# Reading a minibinder's interface with a sensor histidine kinase

The starting design is a helical minibinder of 71 residues. Its target is a sensor histidine kinase from an uncultured Clostridium species, possibly just one domain of it.

Target sequence: ERVNLKLTEDIERERNIEKERREFIELLQLTEKENSMVKCKKEYVNLTNLINEIAYELKYFIEEKSINIQIDLEKDIIVEGDSNLIKKAFTNIIKNAITHTPRGEHIIIKGELHKITVENTGVIIEKNQLAKVFDAFYRVDKSRNRKTGGTGLGLYIVKTIFDKHGNIKYKMNSKENSVEFVVEF

Starting design: NEDEDHKEELRKLIELMKAAAEYFRQKGNRKAERQAKRLVKFIEDALANGDDPEKSLDKFIKGARRLIKSL

In silico complex, binder last:
Amino acid sequence: ERVNLKLTEDIERERNIEKERREFIELLQLTEKENSMVKCKKEYVNLTNLINEIAYELKYFIEEKSINIQIDLEKDIIVEGDSNLIKKAFTNIIKNAITHTPRGEHIIIKGELHKITVENTGVIIEKNQLAKVFDAFYRVDKSRNRKTGGTGLGLYIVKTIFDKHGNIKYKMNSKENSVEFVVEF
Amino acid sequence: NEDEDHKEELRKLIELMKAAAEYFRQKGNRKAERQAKRLVKFIEDALANGDDPEKSLDKFIKGARRLIKSL
Repeated sequence: ERVNLKLTEDIERERNIEKERREFIELLQLTEKENSMVKCKKEYVNLTNLINEIAYELKYFIEEKSINIQIDLEKDIIVEGDSNLIKKAFTNIIKNAITHTPRGEHIIIKGELHKITVENTGVIIEKNQLAKVFDAFYRVDKSRNRKTGGTGLGLYIVKTIFDKHGNIKYKMNSKENSVEFVVEF
Repeated sequence: NEDEDHKEELRKLIELMKAAAEYFRQKGNRKAERQAKRLVKFIEDALANGDDPEKSLDKFIKGARRLIKSL
């Protein structure tokens, strides 16, 4: 039993490292200006369907952490963008919210008029840290959440994707007991 | 133990930067490849010498950000 537990932990650690390696290489590909992926293949994207799909794909992680999720999206929010890159960006935004939302707290996703907000409660980010959350390898709390933390690349990937599109505005706001990610198309 | 957490983070970052070096080698980007390899060696030496893991991590992150911005 102890041997099986250690083998399971080693397999999971190796899978996590490989996943993060792949993510980092994808980021390098997106950042390299001579890469053919520099130009987005813009098309009409149904954000309403996309965000609901992402939430469904992440359902296990939301439920495992007992997060209360509320999705309030206008029907058929259509935007212009690269569908695959937009999905990756919102997947990273929602994963970030799941990671940092305490057990029992809320994730609230709202959308209308080409504006999407993702708010997670029970989280405080000081104003002097808000400018840094989009830096590669940035972590809000270096000394905590060792097992739940990634490499600090998720929001940098979001930044890279949205900047590459050129027509997408985004920011993170701090509220009294929550943080809010805002995306405007 | 914070020192062990920082060392584990450094080991993970070594794996990422080794992958980056191989990626740049295959792309023929020799400048970026050399920068990535230098960062790997820096961390490997820091771990071997028992350098302060937190300070080593901060220096690695600054170097990695510089590499990314140069792309």

The binder's helix 1 lies along the target helix bearing E20, F24 and L28, and its opening turns reach the target's R139 and R146. Helix 3 rests against the target's D135–F137 loop and Y156, while the binder's last residue, L71, touches target T31.

All structures and binding changes here are computed, not measured. Each variant is made from the baseline, the best design so far, and compared with it. Edits always refer to binder residues.

## The ends of helices 1 and 3

Problem: In predicted binding, is I68V an improvement or a regression over the baseline?

Solution: A large regression. The binder's I68, in helix 3, packs against target Y156, but with valine the model cannot place the binder reliably. Valine is one carbon shorter and a poorer helix former, so lost reach or a less steady helix may be responsible.

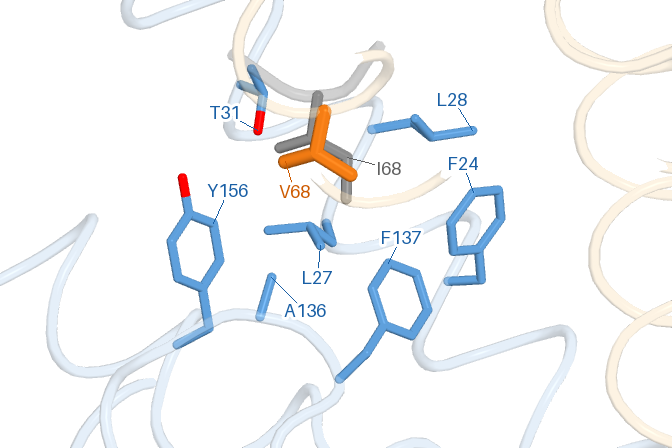
I68V near target F137 and Y156, with the old side chain gray, the new one orange and target residues blue. The close-ups each come from a single predicted structure, whose polar contacts are dashed; the description keeps to bonds found in a majority of the models.

Problem: Would swapping the baseline for the E9V, L71E variant improve predicted binding?

Solution: No, it is a major setback. In the baseline, binder E9 pairs with target R139 and binder L71 rests on target T31. The variant has no dependable docked structure. It shortens a polar side chain and charges a hydrophobic one, and either could be costly.

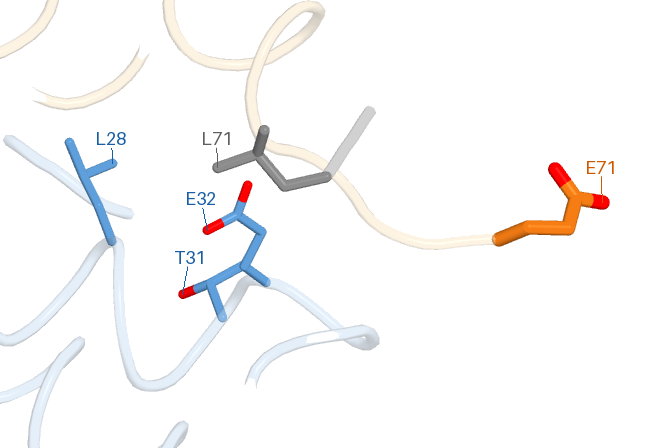
L71E laid onto the earlier design's pose, near target L28, T31 and E32.

Problem: Is the D5N, E15D, I68K version expected to be a better binder?

Solution: No, a far poorer one. These binder positions originally touch the target's R146, I17 and Y156, respectively, and their new contacts are too uncertain to read. Lysine would bring charge to a hydrophobic contact, but its effect cannot be separated from the others.

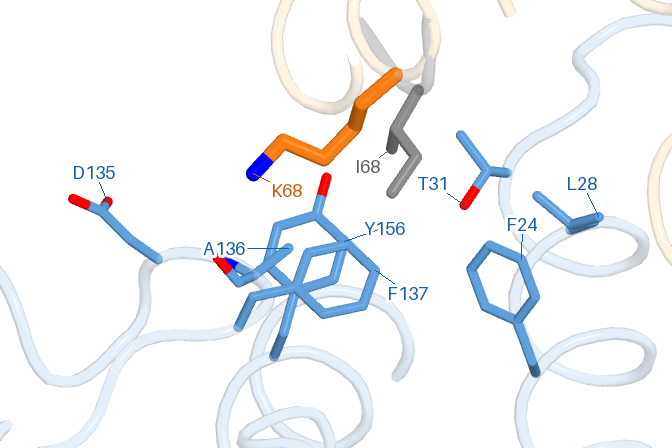
I68K laid onto the earlier design's pose, near target F24, F137 and Y156.

## The face against target F24

Problem: Does A20Q with D58N leave predicted binding intact?

Solution: No, it impairs it severely. The binder's A20 sits against target F24, and its D58, in helix 3, forms a salt bridge with target K142. No convincing complex emerges for the variant. Glutamine may crowd the alanine's space, while asparagine gives up the bridge's negative charge.

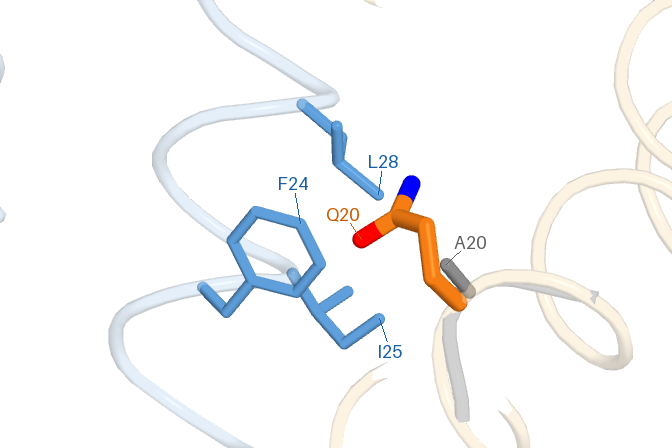
A20Q laid onto the earlier design's pose, near target F24, I25 and L28.

Problem: Does the model make E8W, L16D, M17F an improvement or a regression?

Solution: A steep regression. Binder L16 nestles among target E20, R21, F24 and T151, whereas aspartate keeps only F24. The new W8 lies against target R13 and I17, and F17 adds target F137, but binder L13 and E15 lose their packing. A short acid replacing a central leucine is a plausible cause, though it is not tested alone.

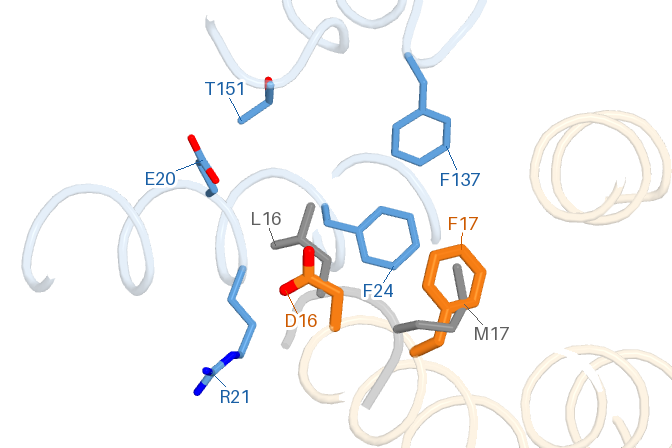
L16D and M17F with target E20, R21, F24, F137 and T151.

## Helix 3 and the middle of helix 1

Problem: Would moving to R65Y, L71Q improve predicted binding?

Solution: No, it is a setback. Binder R65 hydrogen-bonds to the backbone of target A136. Tyrosine lies against target D135, A136 and Y156 but lacks that bond. Glutamine at the binder's tail only grazes the target, and the bridge from binder D58 to target K142 disappears. The extra aromatic packing apparently fails to offset these losses.

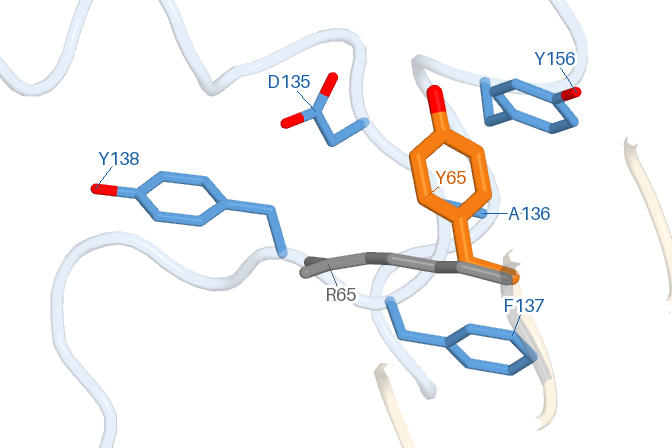
R65Y with target D135, A136, F137 and Y156.

Problem: Is the A20E version predicted to be the better binder?

Solution: No, it is much poorer. With glutamate replacing the alanine that touches target F24, the binder's placement becomes uncertain. This single edit suggests that the hydrophobic surface there accepts added bulk or charge badly.

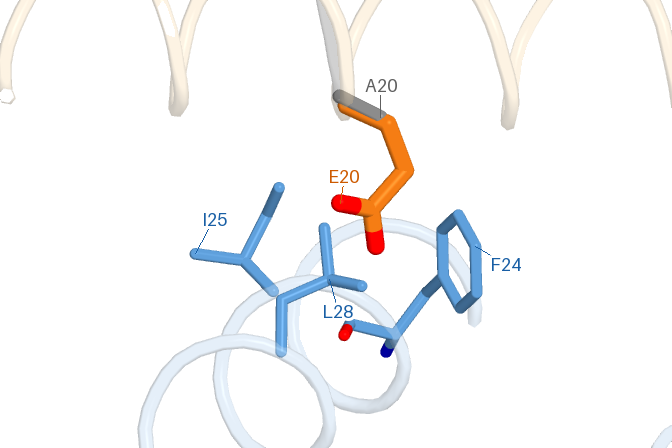
A20E laid onto the earlier design's pose, near target F24, I25 and L28.

Problem: Does A64K leave computed binding intact?

Solution: No, it damages it heavily. Binder A64, in helix 3, lies against target F137, and the lysine variant yields no trustworthy arrangement. A methyl group probably lets the helix approach the ring closely, leaving little room for a long, charged chain.

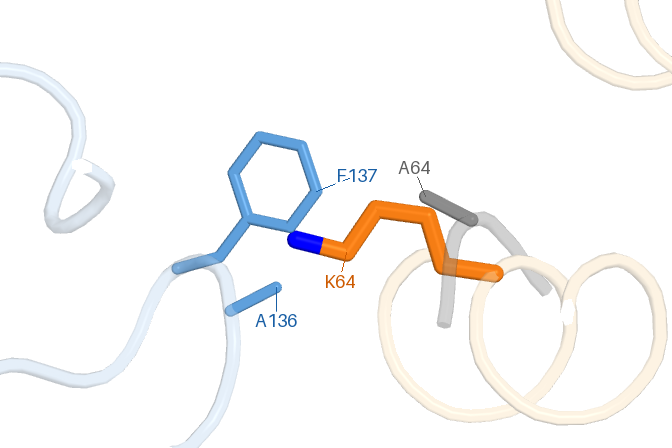
A64K laid onto the earlier design's pose, near target A136 and F137.

Problem: For predicted binding, is E15Q a step forward or back?

Solution: A long step back. Glutamate and glutamine at this helix 1 position both touch target I17, and binder I68 even gains target F137. The contacts do not explain the drop, although the lost negative charge may matter.

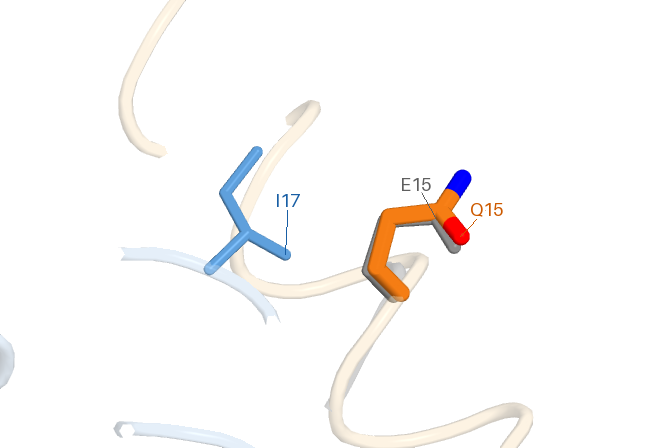
E15Q beside target I17.

## The binder's two ends

Problem: Would adopting D5E, H6D improve predicted binding?

Solution: Yes, it is an improvement, and both edits enter the baseline. Binder position 5 lies against target R146 before and after. Histidine at position 6 has no consistent partner, while aspartate forms a salt bridge with R146. A small polar side chain plausibly suits this arginine-rich edge, though the pair alone cannot show which edit helps.

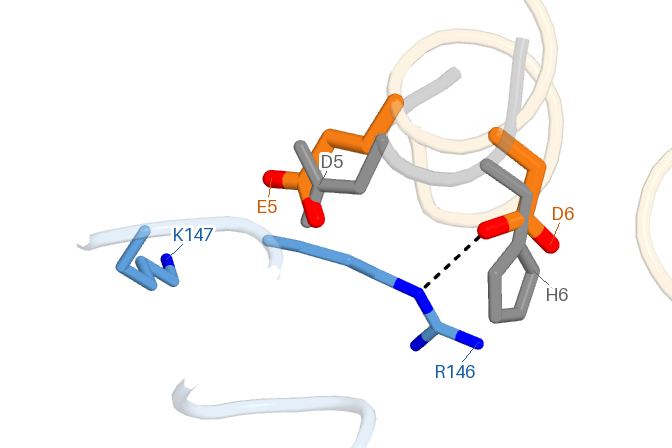
D5E and H6D with target R146 and K147.

Problem: Is the L71F version expected to bind better than the baseline?

Solution: No, it is a poorer binder. The binder's terminal leucine now rests on target T31 and E32. Phenylalanine keeps both, reaches target L28 and makes a backbone hydrogen bond with target K33. These added contacts leave the decline unexplained, a reminder that touching more need not mean fitting better.

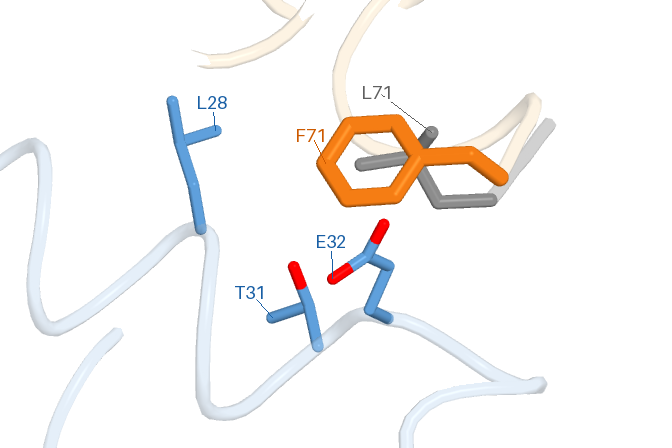
L71F with target L28, T31 and E32.

Problem: Does A19V with L71Q leave predicted binding intact?

Solution: No, it impairs it. Valine in helix 1 keeps the alanine's contacts with target R21 and I25. Glutamine trades the leucine's packing for a backbone hydrogen bond with target K33, and binder M17 leaves target F24. Lost hydrophobic contact may be the cost, but neither edit is isolated.

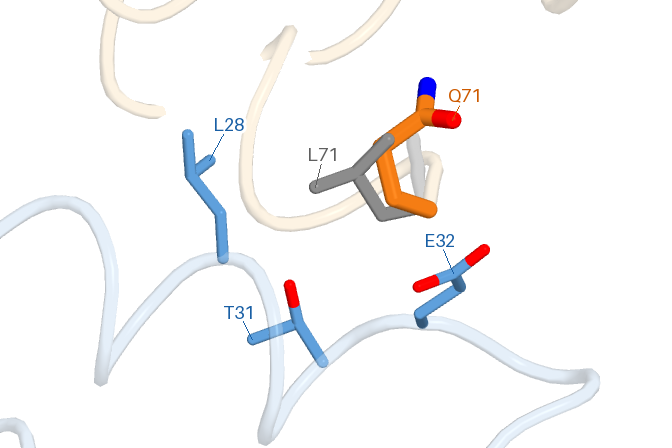
L71Q with target L28, T31 and E32.

Problem: Is E5D a predicted improvement or a regression?

Solution: Neither; it performs on par, and the baseline keeps E5. The shorter aspartate loses steady contact with target R146 at no evident cost. This variant is the starting design plus H6D alone, which suggests that H6D supplies the earlier gain.

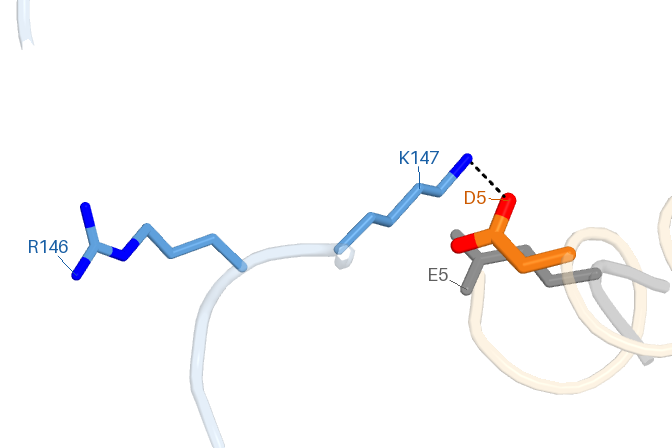
E5D with target R146 and K147.

## The target's aromatic patch

Problem: Would switching to M17F, I43G, R66K improve computed binding?

Solution: Yes, it is an improvement, and all three edits are carried forward. Binder M17 touches target F24, while phenylalanine spans target F24 and F137. Binder positions 43, in helix 2, and 66, in helix 3, have no lasting target contacts before or after. Elsewhere, binder I68 gains target F137 and binder D6 pairs with target R139. Aromatic packing is an appealing explanation, but M17F is never tested alone, and it also appears in the much poorer variant containing L16D.

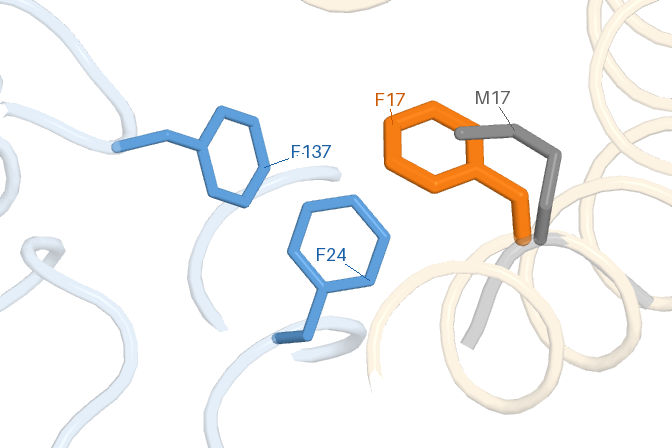
M17F with target F24 and F137.

Problem: Is the A20D version predicted to be a better binder?

Solution: No, a far poorer one. Binder A20 now only brushes target F24, I25 and L28, yet with aspartate the model finds no reliable docking. Even a short acid seems unwelcome here, probably because its charge would be shielded from water without a partner.

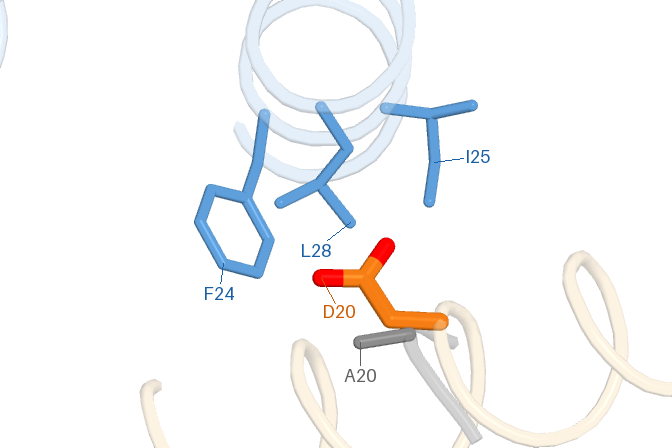
A20D laid onto the earlier design's pose, near target F24, I25 and L28.

## Around target R139

Problem: Does D6N leave predicted binding intact?

Solution: Yes, essentially untouched, and D6 stays in the baseline. The aspartate's salt bridge with target R139 becomes a hydrogen bond from asparagine, and binder E5 loses its bridge to target R146. A polar partner seems sufficient at position 6, even without charge.

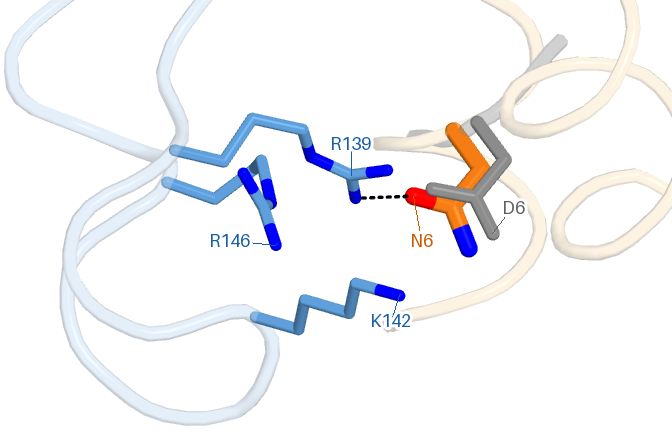
D6N with target R139, K142 and R146.

Problem: In modelled binding, is E5N, K12R, R65M an improvement or a regression?

Solution: A regression. Binder N5 loses the glutamate's hold on target R146. Binder R12 keeps the lysine's bridge to target E20 but brings positive charge near target R139, which loses its bridges to binder D6 and D58. Methionine at 65 touches target D135 but cannot make the arginine's hydrogen bond to target A136. Repulsion and lost polar contacts may both contribute.

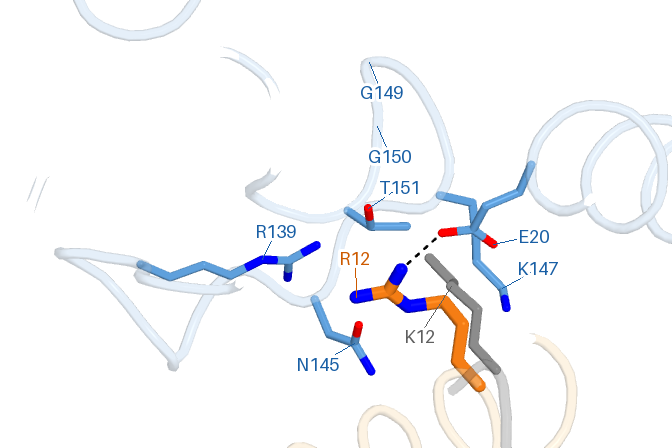
K12R with target E20, R139 and T151.

Problem: Would swapping the baseline for E9Y improve predicted binding?

Solution: Yes, it is an improvement, and Y9 is kept. The binder's glutamate forms a salt bridge with target R139. Tyrosine instead packs against target R139 and T151 and hydrogen-bonds to the backbones of target F137 and T151. Binder E5 and D6 lose their salt bridges, so a well-seated ring with a bonded hydroxyl appears more valuable than those charge pairs.

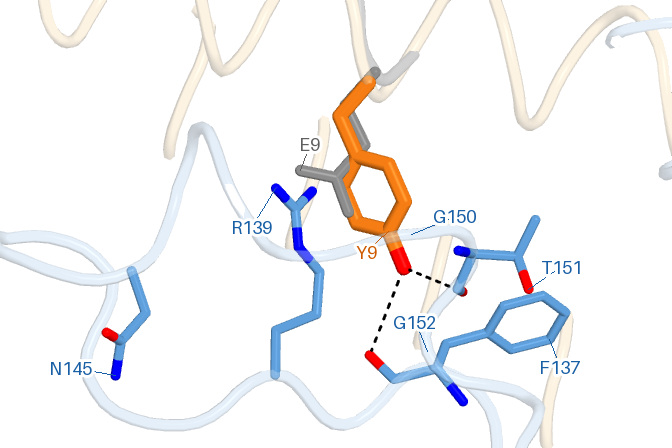
E9Y with target F137, R139, T151 and G152.

## What this target wants from a binder

The best design overall carries D5E, H6D, E9Y, M17F, I43G and R66K. It is predicted to bind far better than the start, and its interface is modelled with confidence.

Final design: NEDEEDKEYLRKLIELFKAAAEYFRQKGNRKAERQAKRLVKFGEDALANGDDPEKSLDKFIKGARKLIKSL

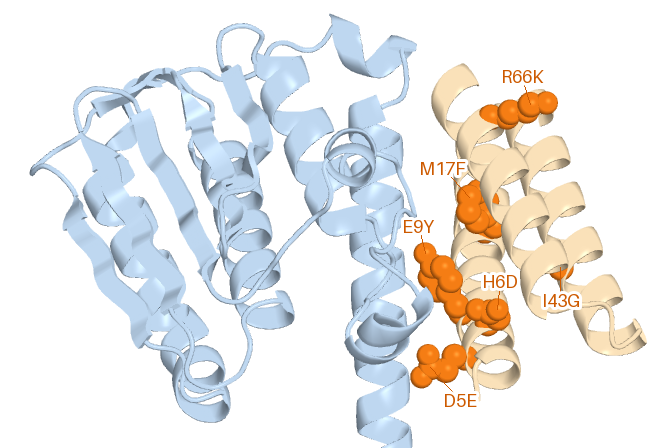
The final complex, with the target pale blue, the binder pale orange and side chains that differ from the start as orange spheres.

The predictions favor a hydrophobic center around the target's F24 and F137, covered by binder L13, L16, F17, I61 and I68, with I68 also reaching target Y156. They favor alanine at binder positions 20 and 64, and leucine at 71. Binder Y23 and F24 extend the interface over target L28, though neither is varied.

At the rim, they favor tyrosine at binder position 9, reaching the target's backbone, and a small polar residue at 6, while position 5 accepts either acid. They also favor keeping binder E15, which pairs with target R21 in the final model. Binder K12, paired with target E20, and R65, bonded to the backbone of target A136, are sensible to retain, although they are changed only alongside other edits.

The clearest things to avoid, by these predictions, are acids at binder position 20, lysine at 64, valine at 68, glutamine at 15 and phenylalanine at 71. Charge at 16 or 68 is also suspect, on the weaker evidence of combined edits.